The target is prefoldin subunit beta from Thermoprotei, part of an archaeal chaperone. The site is a mostly helical surface where a hydrophobic patch lies beside polar and charged side chains.

All structures and binding outcomes here are computational predictions rather than experimental measurements.

Target sequence: MKTNKCCFLFSLAWVSVLAEISETLRAEINRYNSVLERLRVVSLNRQQLQAELLEVEGALKELEKVSENRVYKVVGRIVVSRPKDEIVKELSERKETLTIRVQSLQKQESLLRKQLEELEKKLRRKLGGQVGGAATS

The starting design is an 80-residue minibinder with two helices: SGEEEMRRMMMRGIMAQMMIAQNLKDEAEQDLREVAAEEEEDPEAAEEQQRERESIRRRLLAILRLLAILRAMLIQMMNQ

Each round mutates the baseline, meaning the best design so far. Mutated positions always belong to the binder, and the residues they touch belong to the target.

Round 1 makes M to R at positions 9 and 19, and L to K at position 66. In the first helix, M9 rests against target L39, S43 and R113, and M19 grazes R124. In the second, L66 sits on A13, W14 and V17. The variant ranks far lower and cannot be placed reliably. Burying lysine in a hydrophobic patch is one plausible cause.

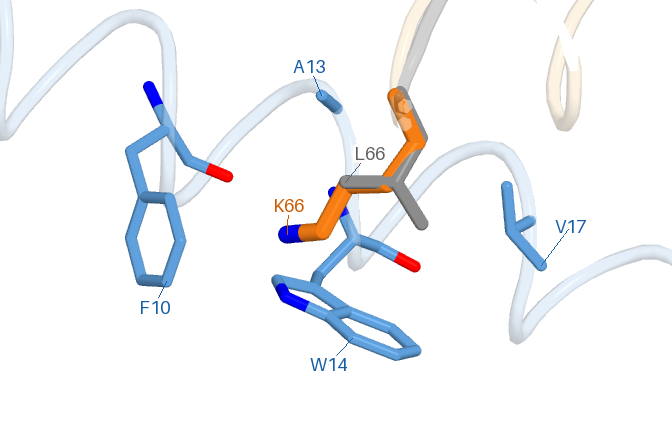
L to K at position 66, overlaid on the baseline pose near target A13, W14 and V17, with the old side chain gray, the new one orange and target residues blue. The close-ups each come from a single predicted structure, whose polar contacts are dashed; only those that persist from model to model count as bonds in the text.

Round 2 tries E to H at position 3, M to N at position 6 and E to Q at position 27. E3 brushes target Q47, M6 lies against R40, S43 and L44, and E27 has no steady partner. The ranking hardly moves. H3 holds no lasting contact, N6 only skims Q47, and Q27 skims Q130 and V131. The packing of M6 seems dispensable in this combination, and the baseline stays.

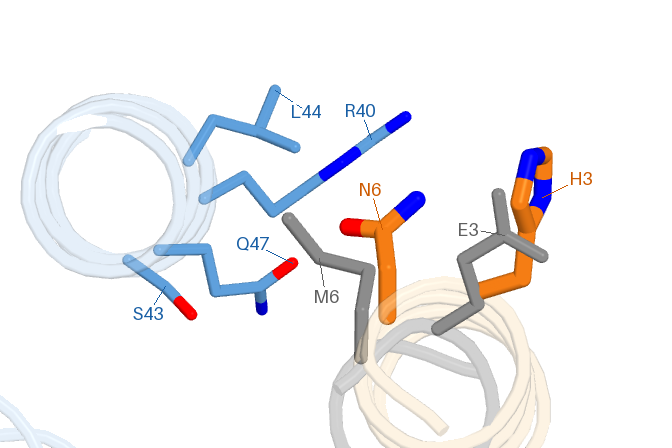
M to N at position 6 and E to H at position 3, with target R40, S43, L44 and Q47.

Round 3 brings R to E at position 12, A to V at position 16 and I to N at position 63. R12 is near the like-charged target R113, A16 lightly touches Y32 and E120, and I63 leans on V17. The calculation strongly disfavors the set and finds no dependable pose. Lost hydrophobic contact or crowding by valine may outweigh any charge relief.

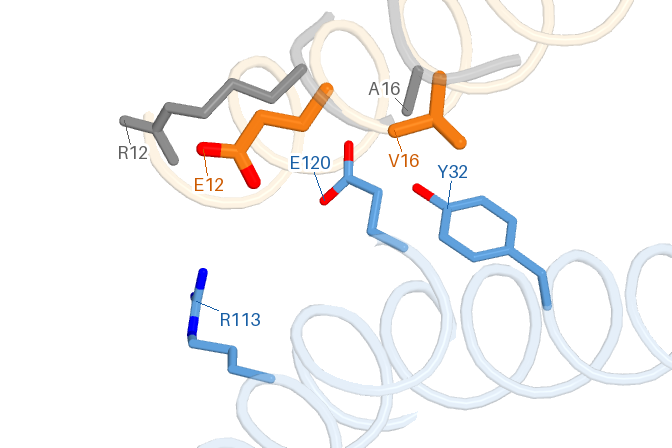
R to E at position 12 and A to V at position 16, overlaid on the baseline pose near target Y32, R113 and E120.

Round 4 combines G to M at position 2, M to Y at position 10 and L to V at position 70. G2 makes a backbone hydrogen bond to target Q47, M10 meets R40, and L70 meets F10. This design underperforms in silico, with its placement uncertain. Valine may be too short to cover F10, though either larger residue could also be responsible.

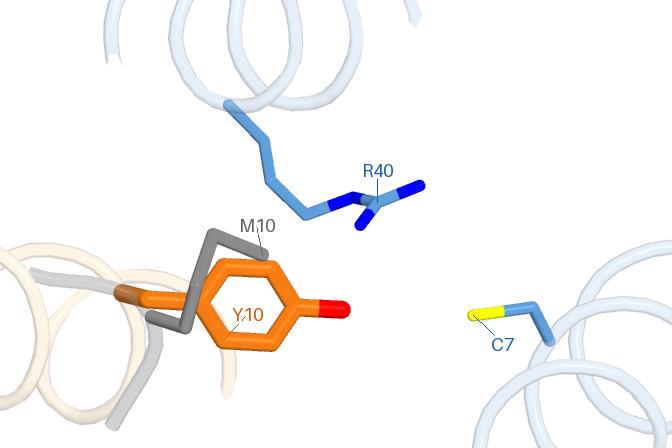
M to Y at position 10, with target C7 and R40.

Round 5 makes Q to L at position 17, E to P at position 27 and I to V at position 69. Q17 lies against target F10 and W14 and hydrogen bonds to N33, E27 is free, and I69 touches L9 and F10. It ranks far worse, without a trustworthy pose. Leucine cannot keep that hydrogen bond and proline tends to break helices, so both are suspects.

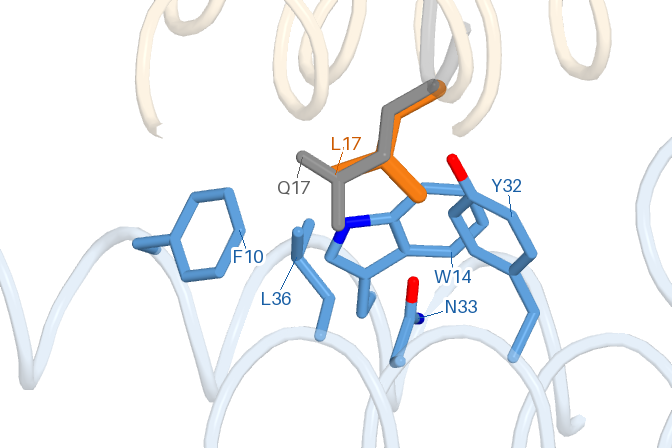
Q to L at position 17, overlaid on the baseline pose near target F10, W14 and N33.

Round 6 changes only Q to R at position 17, replacing the partner of target F10, W14 and N33. It ranks about level and is not kept. The binder adopts a different pose in which R17 has no consistent contact, so this says little about arginine in the original arrangement.

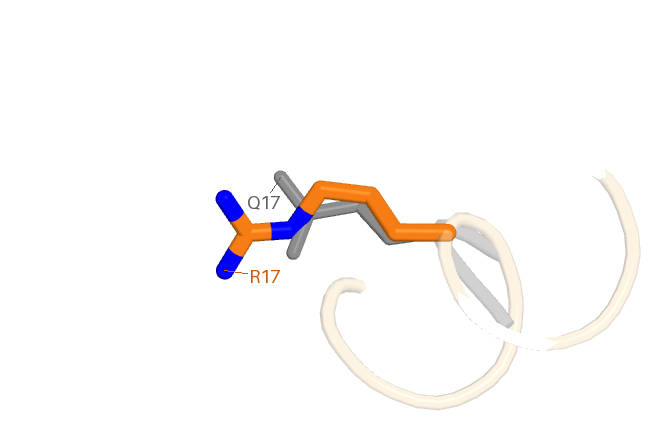
Q to R at position 17, with the old binder overlaid on the new pose and no target residue close enough to draw.

Round 7 tries E to R at position 3, M to F at position 9 and L to R at position 70. E3 grazes target Q47, M9 contacts L39, S43 and R113, and L70 covers F10. The result is expected to be a much weaker binder, and its pose is unresolved. A charge beside F10 or a rigid ring replacing flexible methionine could spoil the fit.

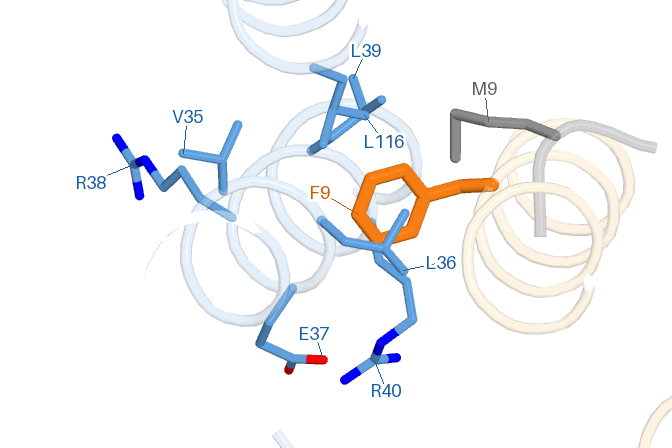
M to F at position 9, overlaid on the baseline pose near target L36, L39 and R40.

Round 8 makes G to A at position 2, E to P at position 27 and L to M at position 66. G2 hydrogen bonds to target Q47, E27 lacks a partner, and L66 nestles against A13, W14 and V17. The variant ranks lower, with no clear docking position. Proline may again disturb the helix, although its effect is not isolated.

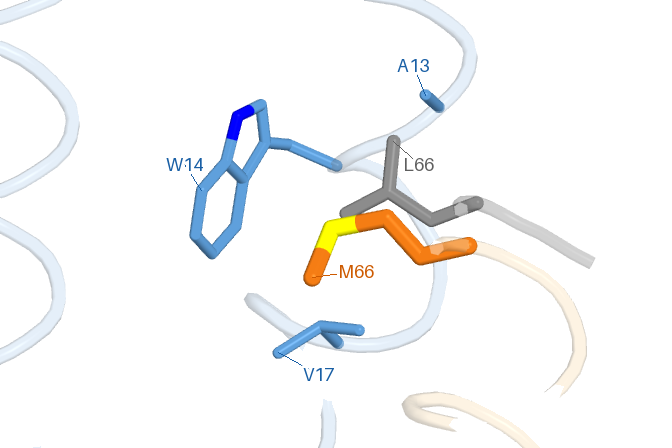
L to M at position 66, with target A13, W14 and V17.

Round 9 combines M to F at position 9, R to Q at position 59 and L to M at position 66. M9 touches target L39, S43 and R113, R59 lies along E20, and L66 covers the patch around W14. The calculation disfavors it and leaves the pose in doubt. Positions 9 and 66 stay hydrophobic, so shape may matter there, or losing arginine near E20 may be the cost.

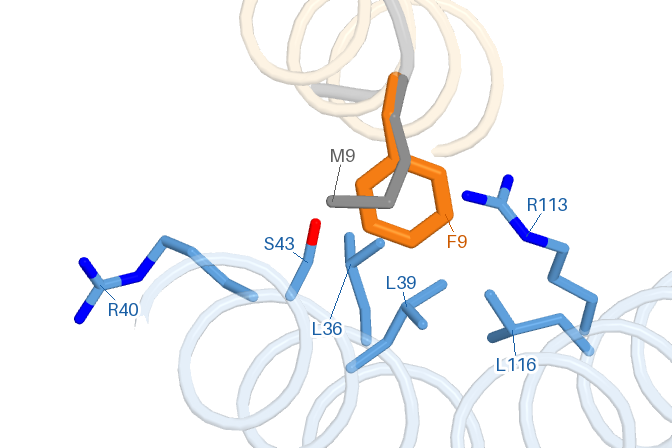
M to F at position 9, overlaid on the baseline pose near target L39, S43 and R113.

Round 10 brings E to F at position 3, R to Q at position 58 and L to K at position 66. E3 and R58 only brush target Q47 and E20, respectively, while L66 sits on A13, W14 and V17. It underperforms badly in silico and has no reliable placement. Both variants carrying K66 fall steeply, which suggests that this patch tolerates charge poorly.

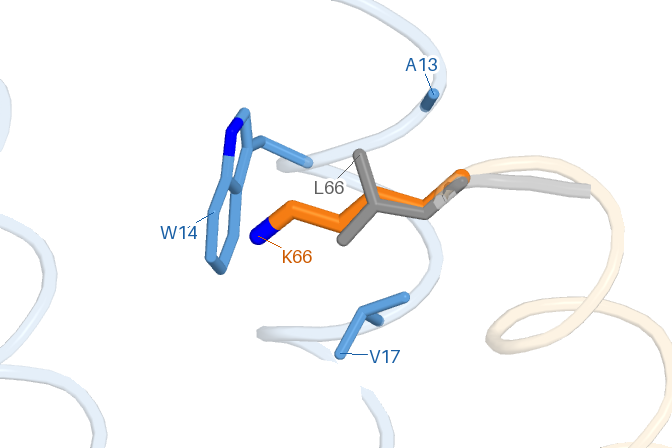
L to K at position 66, overlaid on the baseline pose near target A13, W14 and V17.

Round 11 tries G to E at position 13, E to D at position 27 and R to Y at position 59. G13 just reaches target Y32 and L36, E27 is unengaged, and R59 rests on E20. It ranks worse, and no convincing pose emerges. Glutamate may not fit where glycine sits, and tyrosine removes a positive charge near E20.

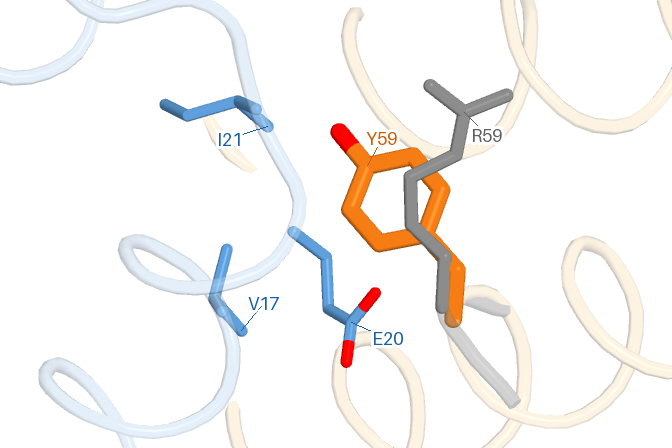
R to Y at position 59, overlaid on the baseline pose near target V17, E20 and I21.

Round 12 makes M to E at position 10, Q to L at position 17 and R to K at position 58. M10 contacts target R40, Q17 engages F10, W14 and N33, and R58 grazes E20. The design ranks much lower, with a pose too uncertain to interpret. As in round 5, losing the hydrogen bond to N33 may contribute.

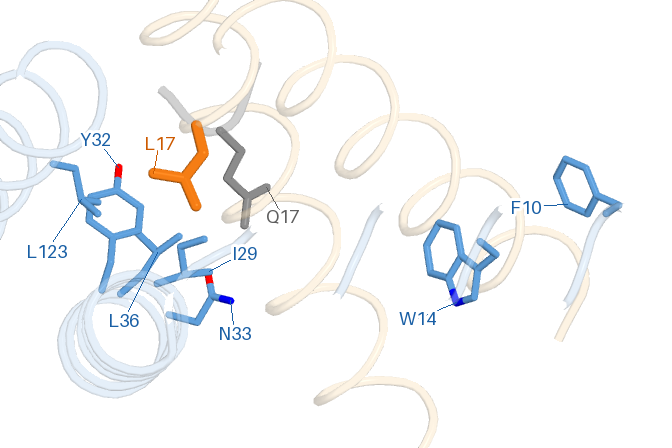
Q to L at position 17, with target F10, W14, N33 and L36.

Round 13 tests E to D at position 27 alone, where glutamate has no regular target contact. The ranking is essentially unchanged, and the baseline stays. Aspartate finds no steady partner either, which probably explains the indifference and points to the other two mutations in round 11.

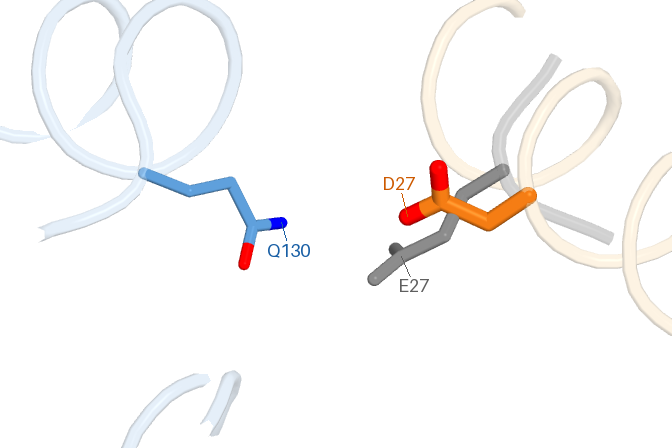
E to D at position 27, with target Q130.

Round 14 combines M to R at position 19, N to A at position 23 and E to D at position 27. M19 skims target R124, N23 rests on L127, and E27 is free. This variant outperforms the baseline in silico, and all three mutations carry forward. R19 forms a salt bridge with E120, despite sitting near the positive R124, while A23 and D27 both contact L127. Binder R59 also gains target I21, and binder I69 loses target F10. The salt bridge or alanine's preference for helices could explain the gain.

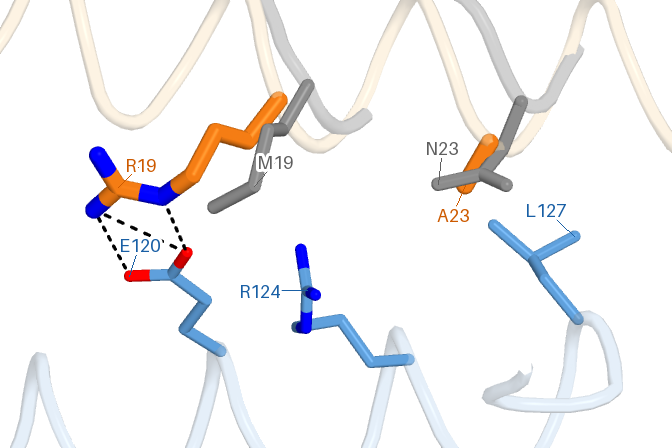
M to R at position 19 and N to A at position 23, with target E120, R124 and L127.

Round 15 makes I to V at position 20, A to I at position 62 and M to I at position 73. In this baseline, I20 touches target Y32 and L123, A62 fits against S16 and V17, and M73 meets F10. A far weaker binder is predicted, with no settled pose. All three remain hydrophobic, so size and shape are the likely issue, perhaps crowding at position 62.

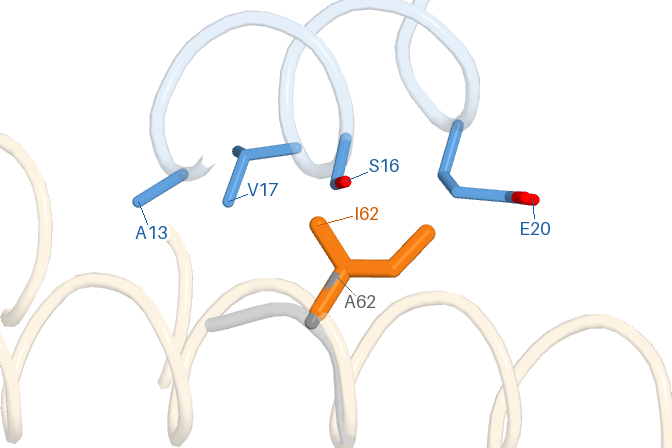
A to I at position 62, overlaid on the baseline pose near target A13, S16, V17 and E20.

Round 16 changes only R to Q at position 19, where arginine pairs with target E120 close to R124. It ranks higher and becomes the baseline. Q19 hydrogen bonds to the backbone of G132, while binder R12 and I20 pick up target A134 and V131, respectively. These contacts and relief from repulsion apparently more than repay the lost salt bridge.

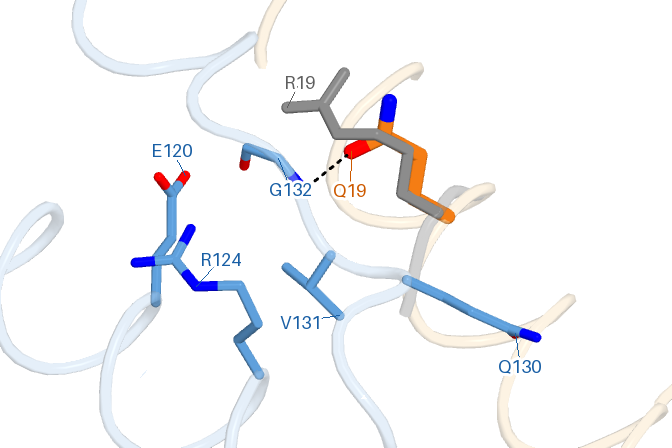
R to Q at position 19, with target E120, R124, V131 and G132.

Round 17 tries E to H at position 5 and Q to R at positions 17 and 19. E5 forms a salt bridge with target R46, Q17 touches F10, W14 and L36 and hydrogen bonds to N33, and Q19 bonds to the G132 backbone. The calculation favors this set, and it is kept. H5 hydrogen bonds to S43 and lies against L44 and Q47. R17 retains glutamine's contacts and adds a salt bridge to E37, and R19 pairs again with E120 near R124.

Elsewhere, binder A16, D27 and L66 gain target L36, L127 and F10, respectively, while binder M6, M9 and R12 lose target S43, L39 and A134. Arginine seems to suit position 17 because its long stem covers nonpolar residues while its tip reaches an acid. Yet R17 alone is neutral in the starting design, and R19 trails Q19 in round 16, so the gain may come from H5 or from the combination.

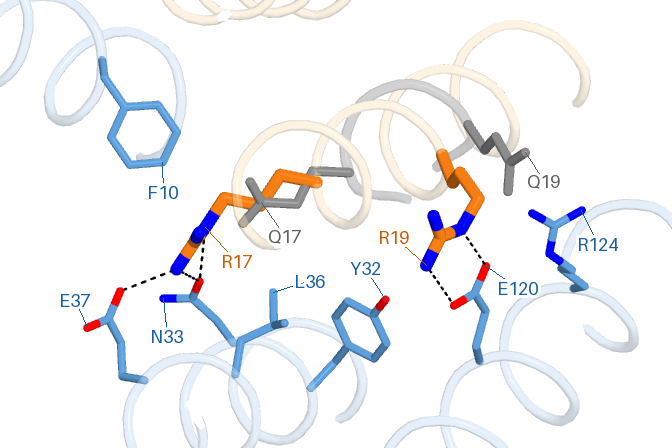
Q to R at positions 17 and 19, with target F10, N33, L36, E37, E120 and R124.

The round 17 design is the best overall, ranking far better than the start with a confidently predicted interface: SGEEHMRRMMMRGIMARMRIAQALKDDAEQDLREVAAEEEEDPEAAEEQQRERESIRRRLLAILRLLAILRAMLIQMMNQ

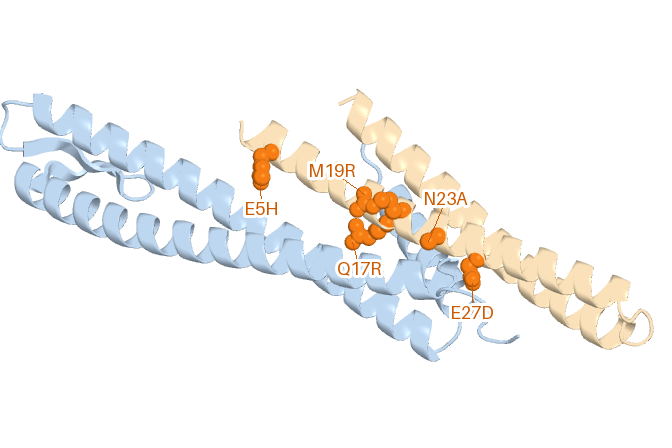
The final complex, with the target pale blue, the binder pale orange and side chains that differ from the start as orange spheres.

The predictions favor a hydrophobic face on the binder's second helix, with A62, I63, L66, I69, L70 and M73 covering the target patch around F10, W14 and V17, and binder R59 beside target E20 and I21. On the first helix, binder M9, A16, I20 and L24 supply further packing. Position 17 appears to want a long side chain with a polar tip for target N33 and E37. Binder H5, A23 and D27 are favored only as parts of combinations. At position 19, glutamine wins the direct comparison, although the best design carries arginine.

The calculations disfavor variants with charged or polar residues at binder positions 63, 66 or 70, proline at 27, leucine at 17, phenylalanine at 9, or extra bulk at 13, 16 or 62. Each of those is tested only alongside other mutations, so treat them as likely liabilities whose individual costs remain unknown.